Biochemist: A cysteine sits among leucines on this target's helical face. The protein, from Euteleosteomorpha fish, is listed as "Transport and", and this may be just one domain.

Target: MRKEEREKGRKEERRKLSSCLTALIKTEREAEVRRAAVHVITQLLRGLCDRTTQVLSEVLLDLYRALRWVVGSDPDDVAVLHAQLALEELDTIMRRFIFPEQKLQKKIVVLP

Starting minibinder: GKKKEEEELKIYEELLEKLLEAAEKKGNPKAKKFVEEFKDDMKILIKAAIKSGSPDAVEPFFRLFFSIILDN

In silico complex, binder last:
């Protein structure tokens, strides 16, 4: 019972964080605010690193969509660049999660 | 009003300074660099969140960033 309440609390906190970042990105008039919101997403991805999928699992899709929206829609070149960098960080994290690097070493095999 | 917003901003700025102190005491160069890059962005986001009437969104940022620093 206490474990479920703590998990619900943490999930709600993650959703509030995602909603705030996404709203700032899509609605703020000042490019400085949008740039900061995108940059904070990058910092979260870097700081969590391999823990990103565990900690942010429920909001990753929302964050990804917001970053894609910036790349496609934001008139500010700096915000677009930051969003592209954030998408590269996310891609790196997802690749390590799905395709662990050690699988590549098995390709050195004797001829048929 | 404006006076209420400035009081909330001061509270979060003090919390941001404590986050920086924790990173410095940790002694990890990566943690220090992470907080230095984070602080300017967080000041901007805190002001925006308070101005928009969403101060509730600010606390999760600090809890997550403290977790990142203390776990590293």
């Amino acid at each position: 019972m206490r474990k479920e309440e703590r998990e619900k609390g943490r999930k709600e906190e993650r959703r509030k964080l995602s909603s705030c970042l996404t709203a700032l990105i899509k609605t703020e008039r000042e490019a400085e605010v949008r740039r900061a919101a995108v940059h904070v997403i990058t910092q979260l991805l870097r700081g969590l690193c391999d823990r990103t999928t565990q900690v942010l699992s429920e909001v990753l899709l929302d964050l990804y969509r917001a970053l894609r929206w910036v790349v496609g829609s934001d008139p500010d070149d700096v915000a677009v660049l930051h969003a592209q960098l954030a998408l590269e960080e996310l891609d790196t994290i997802m690749r390590r999660f799905i395709f662990p690097e050690q699988k590549l070493q098995k390709k050195i095999v004797v001829l048929p | 009003g404006k006076k209420k917003e400035e009081e909330e901003l001061k509270i979060y700025e003090e919390l941001l300074e404590k986050l920086l102190e924790a990173a410095e005491k940790k002694g990890n160069p990566k943690a220090k660099k992470f907080v230095e890059e984070f602080k300017d962005d967080m000041k901007i986001l805190i002001k925006a969140a308070i101005k928009s009437g969403s101060p509730d969104a600010v606390e999760p940022f600090f809890r997550l960033f403290f977790s990142i620093i203390l776990d590293n």

Structural biologist: That is the target's Cys20. All structures and binding effects here come from computation, not experiment. Mutated residues are the binder's, their partners the target's, and the reference is the best design so far.

Biochemist: Take Ile44 to Asn, Leu45 to Gln, Arg63 to Tyr and Phe65 to Trp. Ile44 touches Val33, Leu45 and Phe65 meet Val40 and Leu44 respectively, and Arg63 pairs with Glu13. Beneficial, detrimental or neutral?

Structural biologist: Predicted detrimental, with no reliable pose. Polar groups on a greasy surface may hurt, but no mutation is isolated.

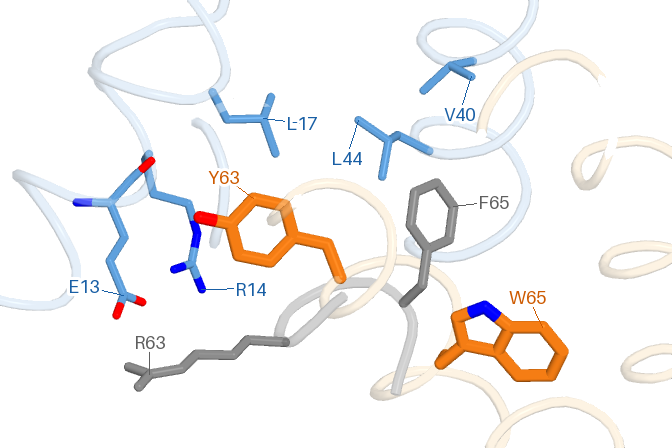
Arg63 to Tyr and Phe65 to Trp, overlaid on the reference pose near Glu13 and Leu44, with old side chains gray, new ones orange and target residues blue. These views use one predicted model apiece and draw its polar contacts as dashes; the description keeps to bonds found in a majority of the models.

Biochemist: Ile44 lies against Glu32, Val33 and Ala36. My colleague thinks Ile44 to Val binds more poorly. Does it?

Structural biologist: The prediction agrees, and the binder's placement becomes uncertain. Isoleucine's extra carbon may be needed to reach that patch.

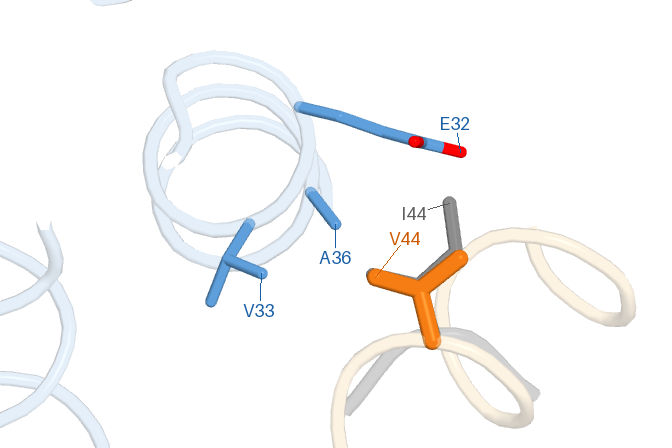
Ile44 to Val beside Glu32, Val33 and Ala36.

Biochemist: Glu37 grazes His39 and Gln43, while Ile68 rests on Gly47 and Leu48. Would Glu37 to Tyr with Ile68 to Tyr hold more firmly?

Structural biologist: Less firmly, by prediction, and no trustworthy pose emerges. Either ring could be too bulky.

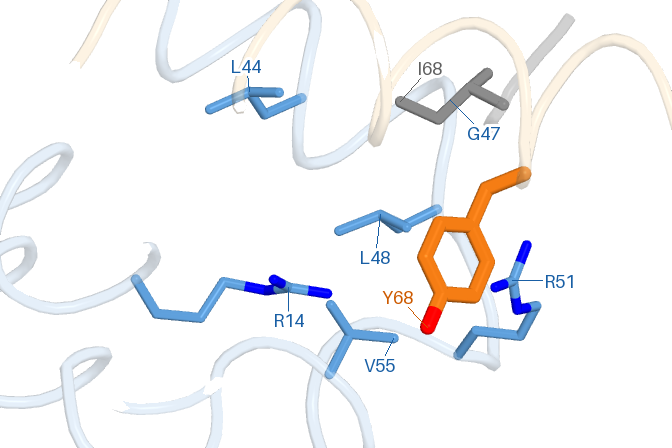
Ile68 to Tyr, overlaid on the reference pose near Gly47 and Leu48.

Biochemist: Would Glu37 to Asp, at that same fringe, be a step backward?

Structural biologist: More like standing still, computationally, so the reference stays. Aspartate skims the same two residues, suggesting that length matters little here.

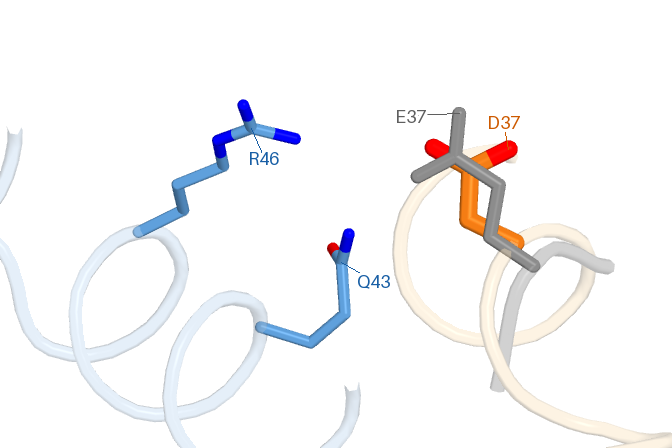
Glu37 to Asp near Gln43 and Arg46.

Biochemist: Ser52, in the second helix, has no steady partner. How would you label Ser52 to Arg?

Structural biologist: Strongly beneficial in the prediction, and it becomes the reference. Arginine hydrogen-bonds to Thr27 and forms a salt bridge with Glu28. Its length and positive charge apparently engage an acidic loop that serine cannot reach.

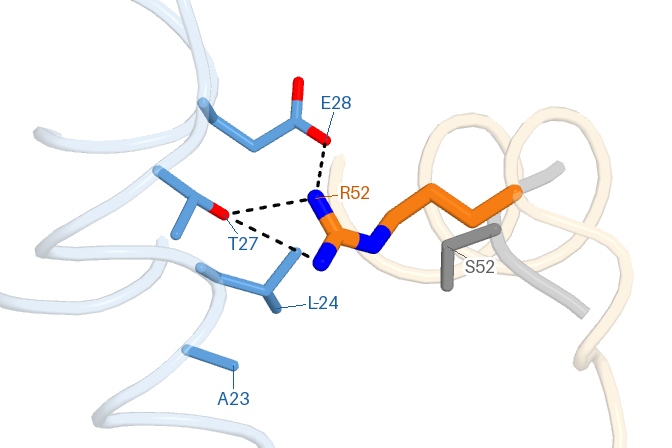
Ser52 to Arg near Thr27 and Glu28.

Biochemist: My colleague expects weaker binding from Ile68 to Leu, over Gly47 and Leu48. Your opinion?

Structural biologist: Much weaker, as modelled. Leucine keeps Leu48 but loses Gly47, and the binder's Leu64 leaves Leu17. Isoleucine, branching nearer the backbone, probably fits better against a glycine, which offers no side chain.

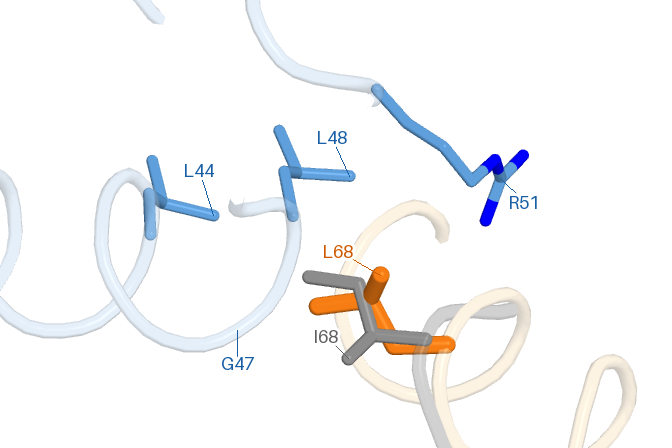
Ile68 to Leu beside Gly47 and Leu48.

Biochemist: Consider Glu37 to Asp, Phe61 to Leu, Ser67 to Phe and Asp71 to His. Glu37 is peripheral, Phe61 covers Leu17, Cys20, Leu21 and Val40, Ser67 lacks a stable contact, and Asp71 pairs with Arg51. A firmer hold?

Structural biologist: Firmer, by prediction, and all four enter the reference. Leu61 meets Leu17, Val40 and Leu44, while Phe67 lies on Leu48 and Arg51. That new packing may outweigh the salt bridge lost with His71, though the credit cannot be divided.

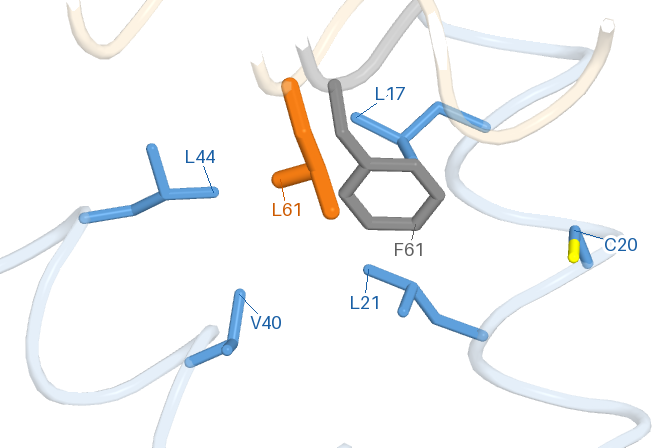
Phe61 to Leu among Leu17, Cys20, Leu21, Val40 and Leu44.

Biochemist: Is Leu61 to Met, amid Leu17, Val40 and Leu44, a step backward?

Structural biologist: Yes, predicted binding worsens. Methionine retains the first two but misses Leu44, which branched leucine perhaps reaches more snugly.

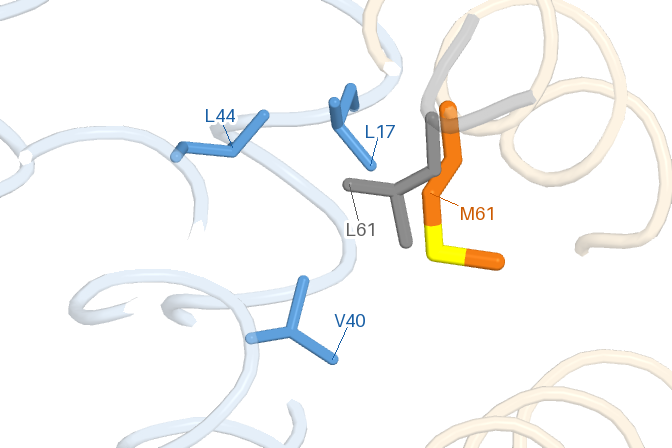
Leu61 to Met with Leu17, Val40 and Leu44.

Biochemist: Glu59 has no regular partner, and Pro60 touches Glu13 and Leu17. Which label fits Glu59 to Arg with Pro60 to Val?

Structural biologist: Beneficial, computationally, so both join the reference. Arg59 forms a salt bridge with Glu13, and Val60 keeps proline's partners. The charge reversal plausibly helps, but so might removing a proline from the third helix.

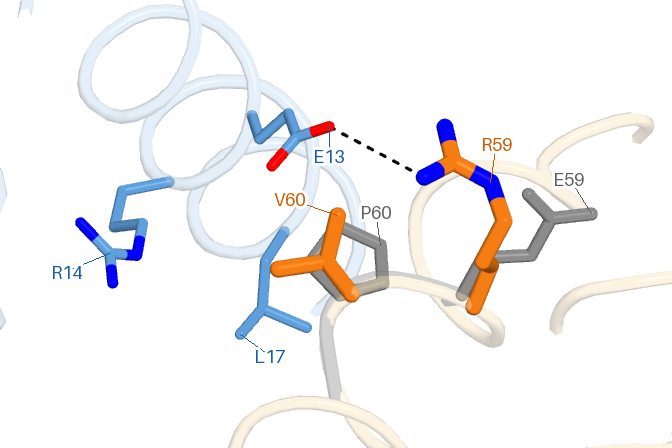
Glu59 to Arg and Pro60 to Val near Glu13 and Leu17.

Biochemist: Val35 makes no lasting contact, while Asp41 touches Ala36 and hydrogen-bonds to His39. Are Val35 to Phe and Asp41 to Asn together weaker, as my colleague suspects?

Structural biologist: Far weaker, the prediction says. Phe35 finds no partner, Asn41 bonds to Gln43 instead, and the binder shifts, breaking its Asp56 salt bridge to Lys16. The aspartate may anchor the pose, though it never changes alone.

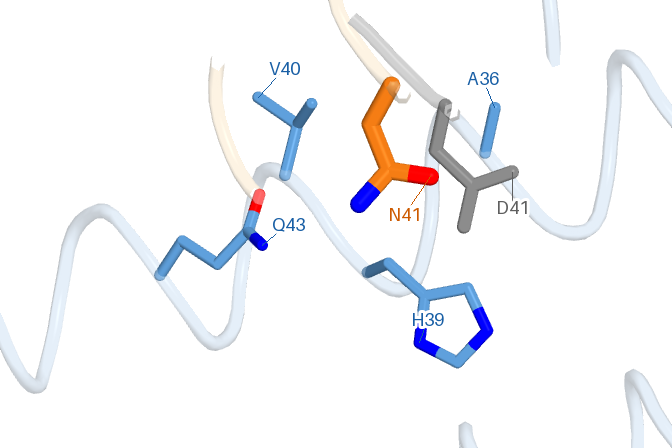
Asp41 to Asn near Ala36, His39 and Gln43.

Biochemist: Phe67 lies on Leu48 and Arg51. Would Phe67 to Leu grip more tightly?

Structural biologist: Less tightly, as computed. Leucine only brushes Arg51 and loses Leu48, so a broad ring seems necessary to span both.

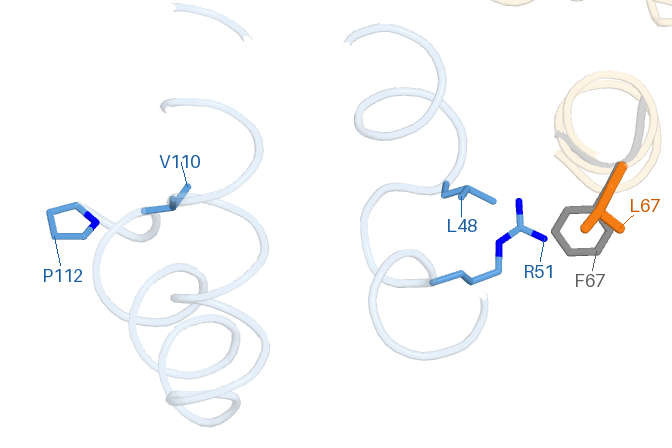
Phe67 to Leu near Leu48 and Arg51.

Biochemist: Met42 makes only glancing contact with Val40. Would Met42 to Ile set the binder back?

Structural biologist: Yes, a large predicted setback. Isoleucine has no steady contact, and the binder's Phe65 loses Val40 and Gln43. So slight an original contact hardly explains this; methionine may support neighbouring side chains.

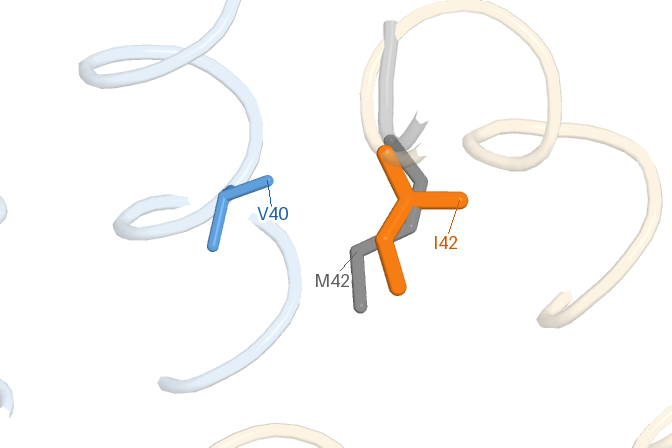
Met42 to Ile near Val40.

Biochemist: Take Asp37 to Gln, Leu45 to Glu, Leu61 to Val and Phe65 to Val. Asp37 skirts His39, and the other three all press on Val40. Your label?

Structural biologist: Severely detrimental in the model, with no dependable pose. Burying a charge while shrinking two hydrophobic side chains probably undermines the centre of the interface.

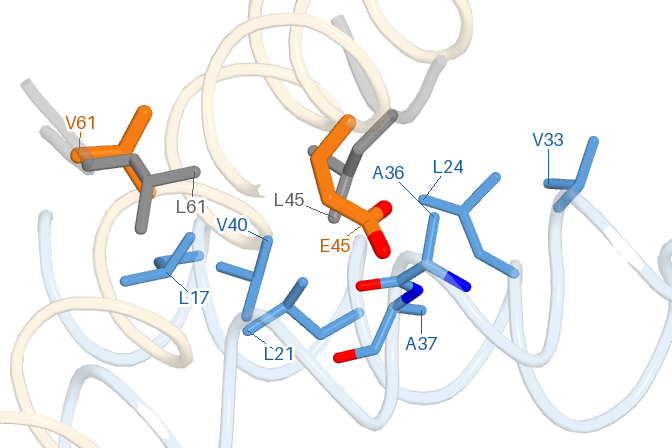
Leu45 to Glu and Leu61 to Val, overlaid on the reference pose near Leu17, Ala36 and Val40.

Biochemist: Ala57 sits against Leu17 and Cys20. My colleague thinks Ala57 to Tyr loosens binding. True?

Structural biologist: True, as predicted. Tyrosine adds Leu24, but the binder's Leu45 loses that residue and its Arg52 loses the bond to Thr27. The ring seems to crowd out established contacts.

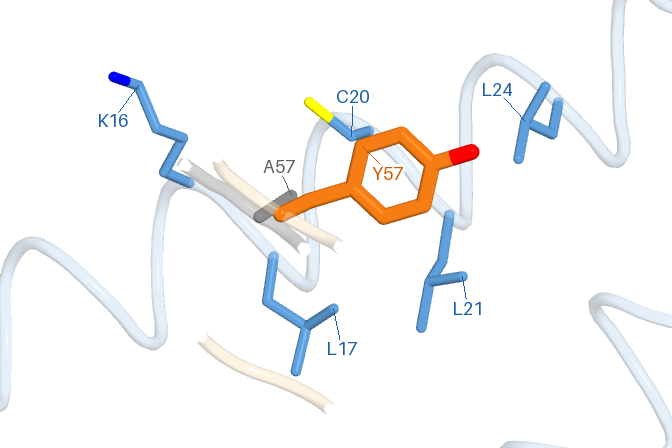
Ala57 to Tyr near Leu17, Cys20 and Leu24.

Biochemist: Leu64 touches Arg14 and Leu44, and Ile68 covers Gly47 and Leu48. Would Leu64 to Gln with Ile68 to Trp hold better?

Structural biologist: The predicted hold is far poorer and the pose unresolved. Polarity at 64, bulk at 68 or both could be responsible.

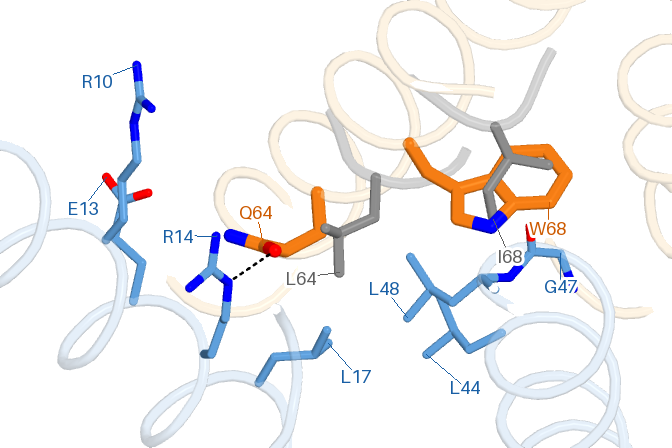
Leu64 to Gln and Ile68 to Trp near Arg14, Leu44 and Gly47.

Biochemist: Consider Phe34 to Leu, Ala49 to Phe, Val60 to His and Ile68 to Gln. Phe34 and Ile68 share Gly47, Ala49 grazes Cys20 and Leu24, and Val60 meets Glu13 and Leu17. A step backward?

Structural biologist: A long one, by prediction. Phe49 gains packing around Cys20, and Gln68 bonds to Leu44's backbone, but Leu34 loses Gly47 and His60 loses Leu17. The gains apparently cannot repay the lost hydrophobic contact.

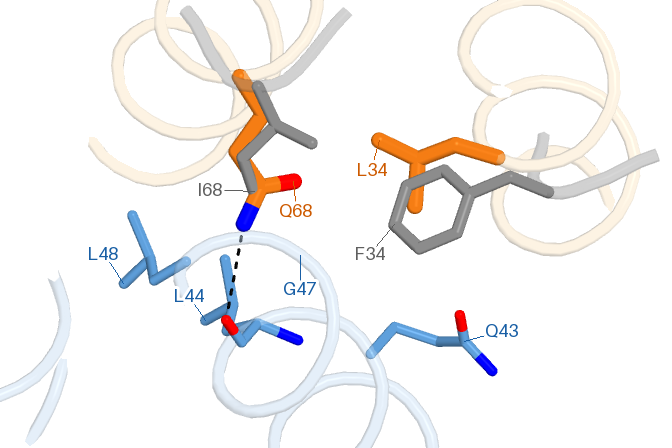
Phe34 to Leu and Ile68 to Gln near Gln43, Leu44 and Gly47.

Biochemist: Which design is best overall?

Structural biologist: The one carrying Asp37, Arg52, Arg59, Val60, Leu61, Phe67 and His71. It has a confident modelled interface and is predicted to bind far better than the start.

Its sequence: GKKKEEEELKIYEELLEKLLEAAEKKGNPKAKKFVEDFKDDMKILIKAAIKRGSPDAVRVLFRLFFFIILHN

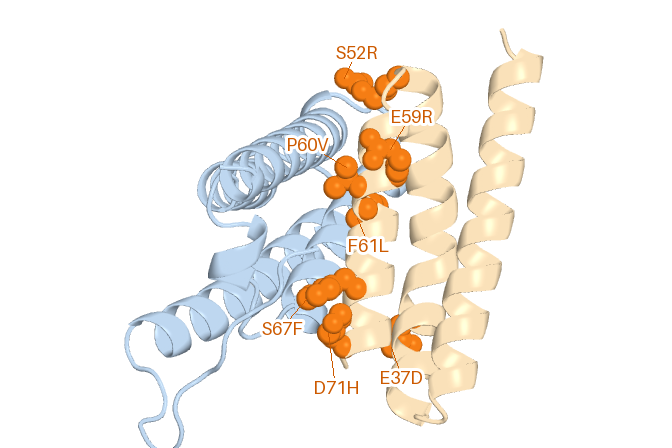
The final complex, with the target pale blue, the binder pale orange and side chains that differ from the start as orange spheres.

Biochemist: So what does this target want?

Structural biologist: The predictions favor a closely fitted hydrophobic centre, with the binder's Leu45, Leu61, Leu64 and Phe65 covering the target's Leu17, Val40 and Leu44. Around it, the binder does best with isoleucine at 44 and 68, methionine at 42, a ring at 67 and small alanine at 57, facing Cys20. At the rim, they favor complementary partners: Arg52 for the target's Glu28 and, less certainly, Arg59 for Glu13 and Asp41 for His39. Avoid polar groups in the centre and added bulk at 57 or 68, and do not assume that swapping similar hydrophobic residues is harmless.